# Designing a minibinder against a Marinoscillum AhpC/TSA family protein

The target is an AhpC/TSA family protein from Marinoscillum.

Target sequence: MKKILILFCTLFIGVASAQEIRPIKLPELEQLINTNTGNLKVFNFWASWCGPCVKELGYFNALGTQGDTQVILVSLDFPEDIEKARRILEKKEVGLSTYLLDEKDYDKYITSIDNSWSGAIPATLFIDKKGNRYFYESSFEKQELDNVVNKLTSK

Starting binder sequence: GLMEAIDEVLESLKELRKEMERLKKEYGPKSEKAKEMAIFMLVIIRRAYSHAMKLFRNYHHIHNKEEVEKELKIKKSTVSNTFFDVKNFILQ

Structure prediction before any mutation:
Amino acid sequence: MKKILILFCTLFIGVASAQEIRPIKLPELEQLINTNTGNLKVFNFWASWCGPCVKELGYFNALGTQGDTQVILVSLDFPEDIEKARRILEKKEVGLSTYLLDEKDYDKYITSIDNSWSGAIPATLFIDKKGNRYFYESSFEKQELDNVVNKLTSK
Amino acid sequence: GLMEAIDEVLESLKELRKEMERLKKEYGPKSEKAKEMAIFMLVIIRRAYSHAMKLFRNYHHIHNKEEVEKELKIKKSTVSNTFFDVKNFILQ
């Protein structure tokens, strides 16, 4: 009986959470951006075809899983390619909240995020606890990302 | 600075072009997915050009303006060639 119970518990514990990517439209993304959580929020825009984006996913994962900073990934992949994006996140063991922006009006969503954004990725929106926005249209090295976060969370 | 921002955009356009070519190979040369990727590239090019010209106008009060203009002309030619290639693909 004890051995059977141990095997049963092991089977239940062995069900791993799959990395989920939820498709959203611009109004829902705007709601996520505008929700005050009391901490620094970070929205990283990426795609499965973007080599530089994929290379830096680990830096954002460490940021979002090892502290109070909320990190949200937003894929610009086509909705039909959502599984390609999901497999990358699984392979890299990324545990962040992740959405796919399903919008074809490129100018509208790009302008909604930042008026000076070209739409090129990687790109990152930082929102401090006061609601101030800071936008970076660049790739990051780990130290660069950490420096920005430290600046935006200090005092 | 300005040149680093342009280089980041040019690198992103290279990644997009590579994906556009993959989609053409996978789904055919008139792929709607490849054309949608091309439309996204045109949006990026237009917005980047507008932003770069705004920054360059503010730049005219700095020494080394001739060197900046020379390098910008080279980058502008690269962007222009990409724009026409992508536009011609969309119009096929």

All structures and outcomes here are predicted rather than measured, and real binding may differ.

## Trial 1

With asparagine in place of Ser12 and phenylalanine in place of Glu36, the binder scores far below the starting design. Ser12 had hydrogen-bonded to the target's Ile121 backbone, and Glu36 to its Tyr106. Asparagine may be too long for the first bond and a phenyl ring cannot make the second, but the variant has no reliable pose to inspect.

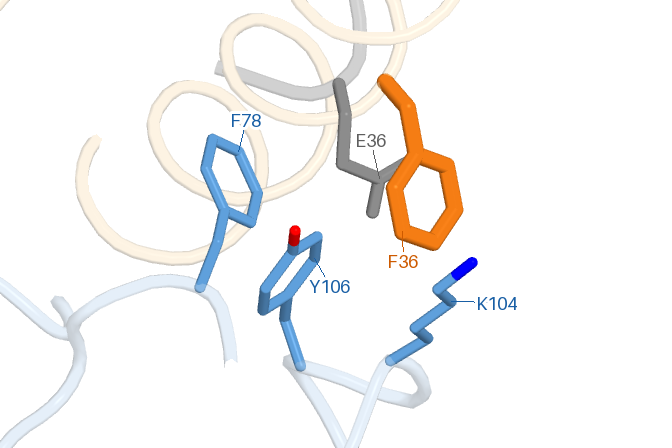
Phenylalanine in place of Glu36, overlaid on the earlier pose, with the old side chain gray, the new orange, and target Phe78, Lys104 and Tyr106 blue. Each close-up shows one of several predicted models, with close polar atoms joined by dashes; a bond that most other predictions lack is treated as absent in the text.

## Trial 2

Methionine in place of both Glu8 and Ile39, with glycine in place of both Glu15 and Glu36, sends computed binding sharply down. The binder shifts, and Met8 reaches target Pro52, Pro122 and Ser139. However, binder positions 36 and 39 leave target Tyr106, and hydrogen bonds to the target backbone at Gly51 and Ile121 disappear. The glycines may also loosen their helices.

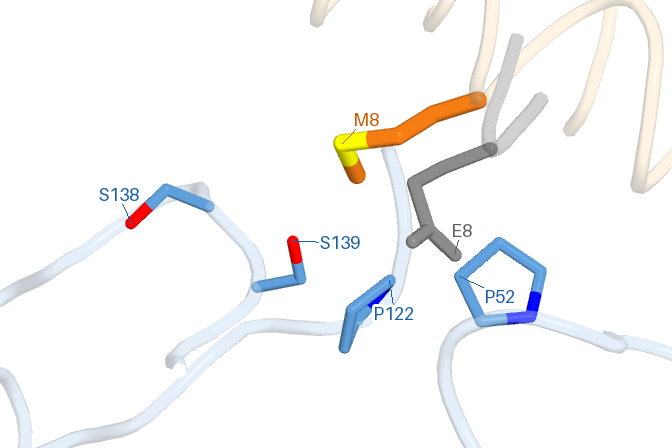
Methionine in place of Glu8 near target Pro52, Pro122 and Ser139, with the old binder overlaid on the new pose.

## Trial 3

Leucine in place of Glu36 and arginine in place of Lys75 leave computed binding about level, so the starting sequence remains the working design. Leu36 keeps contact with target Phe78, adds Lys104, and hydrogen-bonds to Tyr106 through its own backbone. Neither side chain at binder position 75 engages the target steadily.

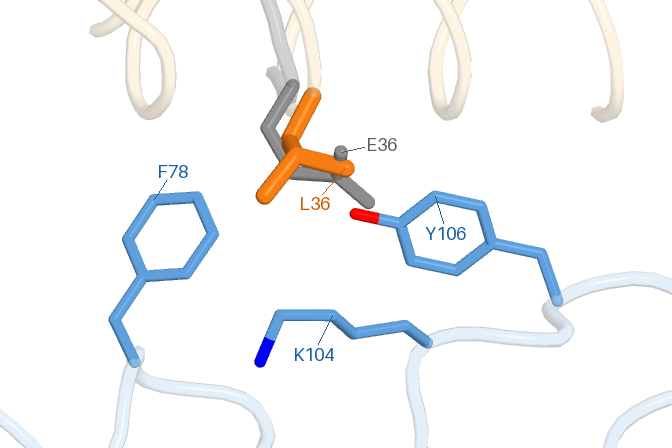
Leucine in place of Glu36 beside target Phe78, Lys104 and Tyr106.

## Trial 4

Glutamate in place of Asp7, leucine in place of Glu36, threonine in place of Val43 and glycine in place of Asp85 are together predicted to improve binding. This becomes the working design.

Leu36 again rests on target Phe78 and Lys104, Thr43 meets target Tyr106 as valine did, and positions 7 and 85 make no lasting contact. Binder Arg22 and Glu32 gain salt bridges to target Asp81 and Lys104 respectively, while Lys33 switches from target Asp81 to Glu80 and Met37 leaves target Trp49. Better charge pairing may explain the gain, though no single mutation can be credited.

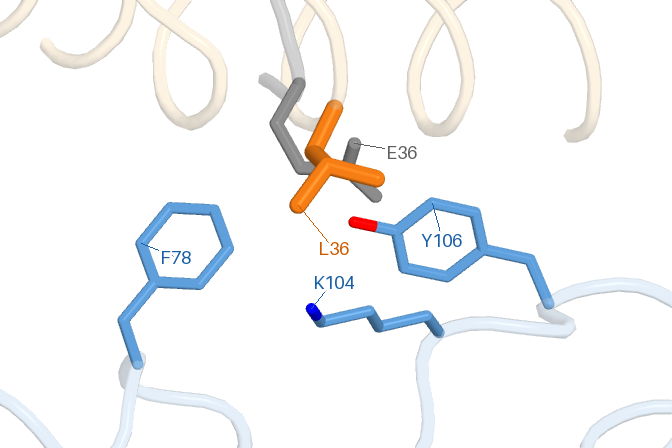
Leucine in place of Glu36 among target Phe78, Lys104 and Tyr106.

## Trial 5

Aspartate in place of Glu15 and asparagine in place of Ile44 make the design far less likely to bind, by the model, which cannot place it confidently. Glu15 had hydrogen-bonded to the target's Gly51 backbone, and Ile44 had covered target Ser118, Gly119 and Ala120. Aspartate may fall short, and asparagine is probably costly to bury against these small residues.

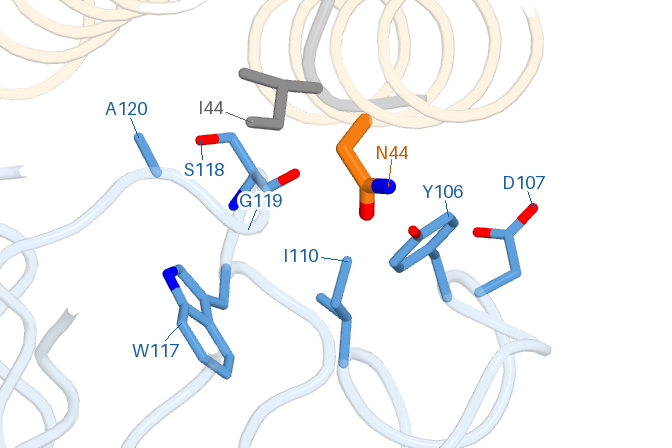
Asparagine in place of Ile44, overlaid on the earlier pose near target Ser118, Gly119 and Ala120.

## Trial 6

A variant with leucine in place of Glu15, arginine in place of Lys33, valine in place of Ile44 and methionine in place of Arg46 is far inferior by the score. No dependable pose emerges. Leucine cannot reproduce the side-chain hydrogen bond to target Gly51, nor methionine the salt bridge to target Asp107. Arg33 keeps the charge that paired with target Glu80, but Val44 may underfill isoleucine's space.

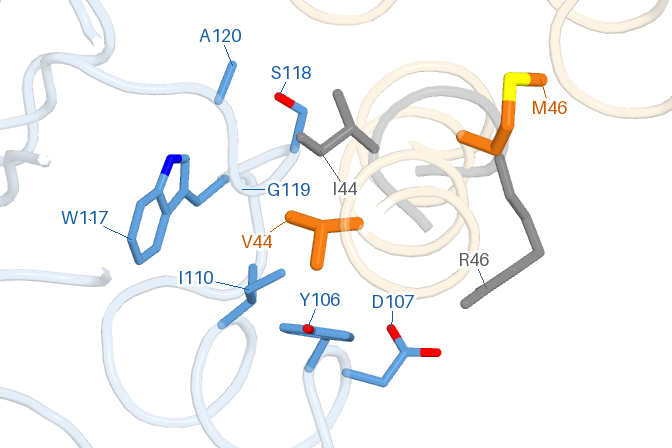
Valine in place of Ile44 and methionine in place of Arg46, overlaid on the earlier pose near target Asp107, Ser118 and Gly119.

## Trial 7

Computed binding drops steeply with aspartate in place of Glu19, arginine in place of Glu32, methionine in place of Ile44 and serine in place of Arg47, and the pose becomes uncertain. Arg47 had paired with target Asp107 and hydrogen-bonded to Thr111 and the backbone of Asn115 and Trp117, a network serine cannot span. That is a plausible cause, although reversing the charge facing target Lys104 could contribute.

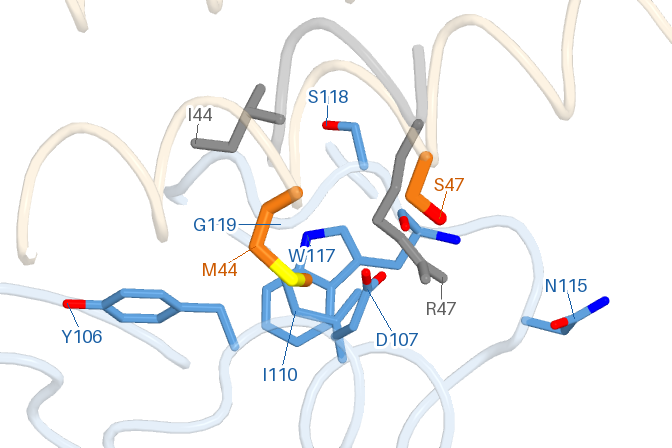
Serine in place of Arg47 and methionine in place of Ile44, overlaid on the earlier pose near target Asp107, Asn115 and Trp117.

## Trial 8

With threonine in place of Val9, arginine in place of Glu32, methionine in place of Leu36 and phenylalanine in place of Met37, the variant scores below the working design. Met36 adds packing against target Tyr106, and Phe37 against target Trp49. Meanwhile, position 32 trades target Lys104 for Glu80, Lys33 returns to target Asp81, and binder Arg22 loses its salt bridge. The extra packing apparently fails to offset the other changes.

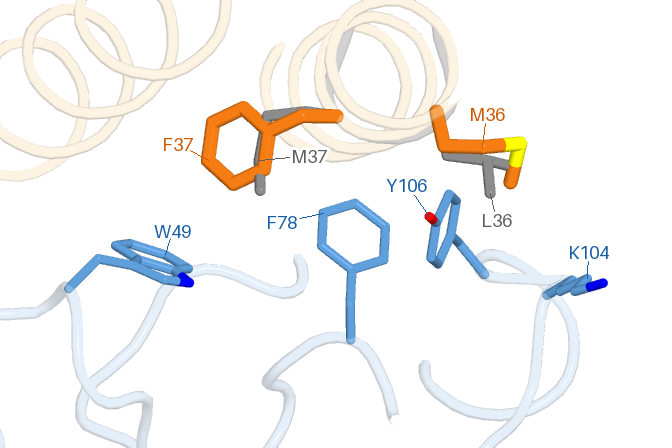
Methionine in place of Leu36 and phenylalanine in place of Met37 beside target Trp49, Phe78 and Tyr106.

## Trial 9

Valine in place of Arg22 and methionine in place of Leu36 are predicted to impair binding severely, leaving no trustworthy pose. Valine relieves a like-charge encounter with target Lys84 but forfeits the salt bridge to Asp81. Trial 8 retained a pose with Met36 and without that bridge, so the contacts do not fully explain this result.

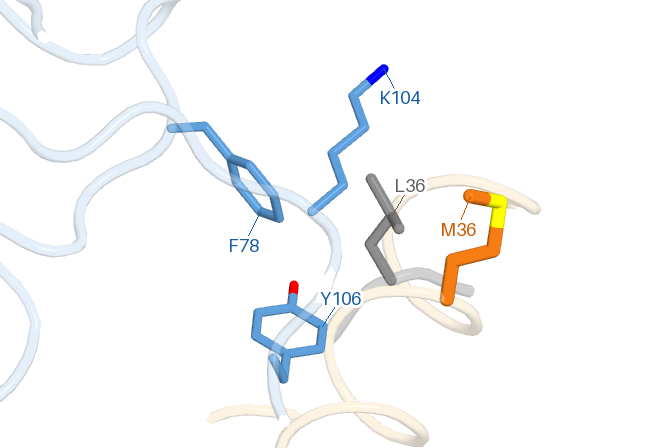
Methionine in place of Leu36, overlaid on the earlier pose near target Phe78, Lys104 and Tyr106.

## Trial 10

With arginine in place of Lys75 and glutamate in place of Phe84, computed binding goes sharply up, and this becomes the working design.

The pose shifts to engage the binder's third helix. Where lysine had no steady partner, Arg75 forms a salt bridge with target Glu137 and hydrogen-bonds to the Ser116 backbone, a double role that suits its broad guanidinium group. Binder Ile74 meets target Ser138 and Met37 regains target Trp49, while the first helix gives up hydrogen bonds to target Gly51 and Ile121.

Position 84 makes no steady contact before or after. Yet Arg75 found no partner in trial 3, so its new role probably depends on Glu84, the mutations retained from trial 4, or both.

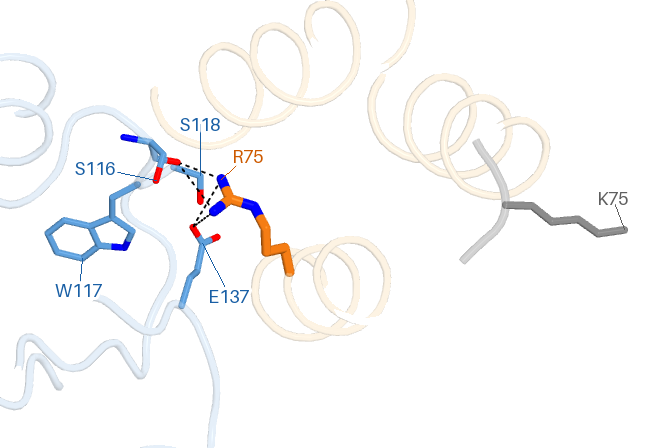
Arginine in place of Lys75 near target Ser116 and Glu137, with the old binder overlaid on the new pose.

## Trial 11

Phenylalanine in place of Leu36, valine in place of Thr43 and aspartate in place of both Asn81 and Gly85 give a design far inferior by the score. The binder moves: position 36 leaves target Phe78 and Lys104 for Trp49, position 43 leaves target Tyr106 and Asp107, and position 81 leaves target Pro52. Binder Arg75 also loses its polar bonds. Phenylalanine's bulk or the added negative charges may drive the displacement.

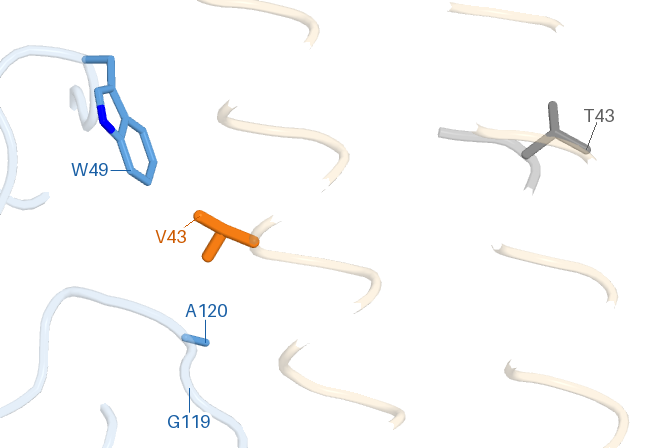
Valine in place of Thr43 near target Trp49, Gly119 and Ala120, with the old binder overlaid on the new pose.

## Trial 12

Lysine in place of Arg47 and tryptophan in place of Phe89 make binding far less likely, by the model, and no clear pose survives. Lysine keeps the charge for target Asp107 but probably cannot sustain arginine's spread of hydrogen bonds. Tryptophan may also crowd target Trp49 and Phe78, against which the smaller ring had rested.

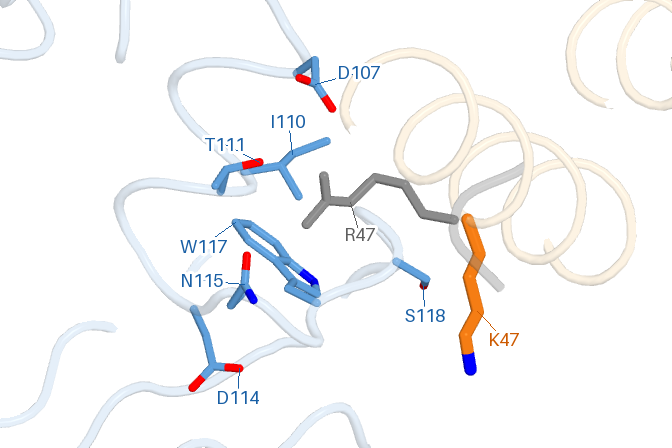
Lysine in place of Arg47 near target Asp107, Thr111, Asn115 and Trp117.

## Trial 13

The combination of valine in place of Ile39, proline in place of Phe40, tyrosine in place of Arg46 and leucine in place of Val79 scores far below the working design, with an unresolved pose. Proline removes a ring that lay against target Trp49 and Tyr106, and it may kink the second helix. Tyrosine lacks the charge to pair with target Asp107.

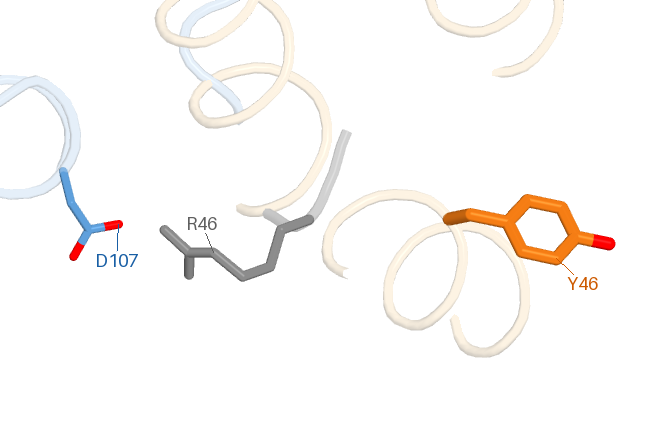
Tyrosine in place of Arg46, overlaid on the earlier pose beside target Asp107.

## Trial 14

Leucine in place of Ile39 and methionine in place of Leu55 are predicted to impair binding greatly, and the binder cannot be placed reliably. Ile39 had leaned on target Tyr106, while Leu55 had no stable target contact. Side-chain shape or the binder's internal packing may matter, but the contacts do not explain so large a loss.

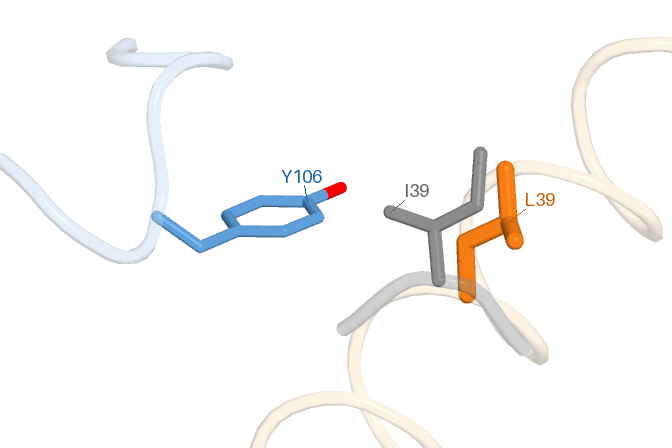
Leucine in place of Ile39 beside target Tyr106.

## Trial 15

With serine in place of Lys33, methionine in place of Ile44, lysine in place of Arg46 and glutamine in place of Ala48, computed binding falls steeply and the pose is in doubt. Serine gives up the salt bridge to target Asp81, and Lys46 may pair differently with target Asp107. The longer Met44 and Gln48 could crowd the target loop around Ser118.

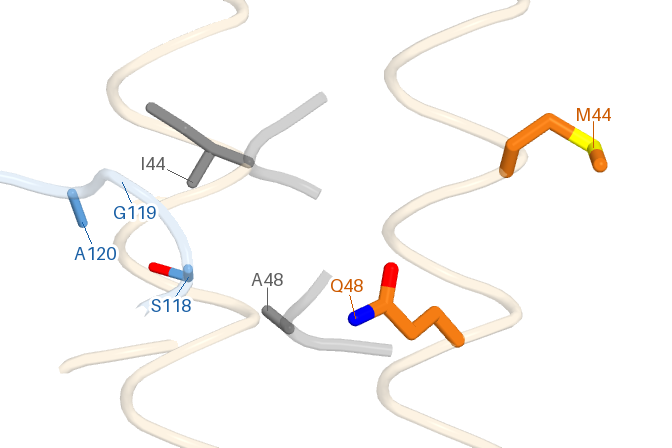
Methionine in place of Ile44 and glutamine in place of Ala48, overlaid on the earlier pose near target Ser118, Gly119 and Ala120.

## What the target wants from a binder

The best design comes from trial 10 and carries Glu7, Leu36, Thr43, Arg75, Glu84 and Gly85. It scores far above the start, and its interface is confidently predicted.

Final binder sequence: GLMEAIEEVLESLKELRKEMERLKKEYGPKSEKAKLMAIFMLTIIRRAYSHAMKLFRNYHHIHNKEEVEKELKIRKSTVSNTFEGVKNFILQ

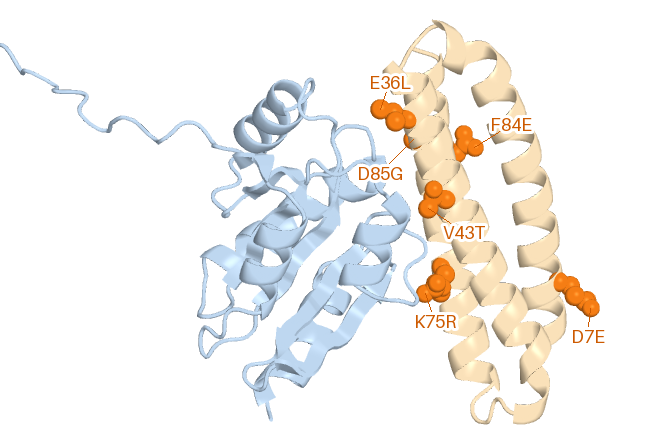
The final complex, with the target pale blue, the binder pale orange, and side chains that differ from the start as orange spheres.

The predictions favor hydrophobic cover for the target's aromatic Trp49, Phe78 and Tyr106, supplied by binder Leu36, Met37, Ile39, Phe40, Val86 and Phe89. They also favor isoleucine at position 44, over the target loop from Ser118 to Ala120.

Around this patch, the favored design sets positive side chains against the target's acids: Lys33 against Asp81, Arg46 and Arg47 against Asp107, and Arg75 against Glu137. Arginine appears especially suited to positions 47 and 75, where it also hydrogen-bonds to the target backbone. Small polar residues complete the fit, with Thr43 against target Tyr106 and Asp107, Asn81 against target Pro52, and Thr78 and Thr82 bonding to the target backbone at Glu137 and Ile121.

The predictions disfavor variants that replace binder Ile39, Ile44, Arg46 or Arg47, even conservatively, and those with phenylalanine or glycine at position 36 or proline at position 40. Each of these mutations came with others, so the cautions apply most firmly to the combinations tried.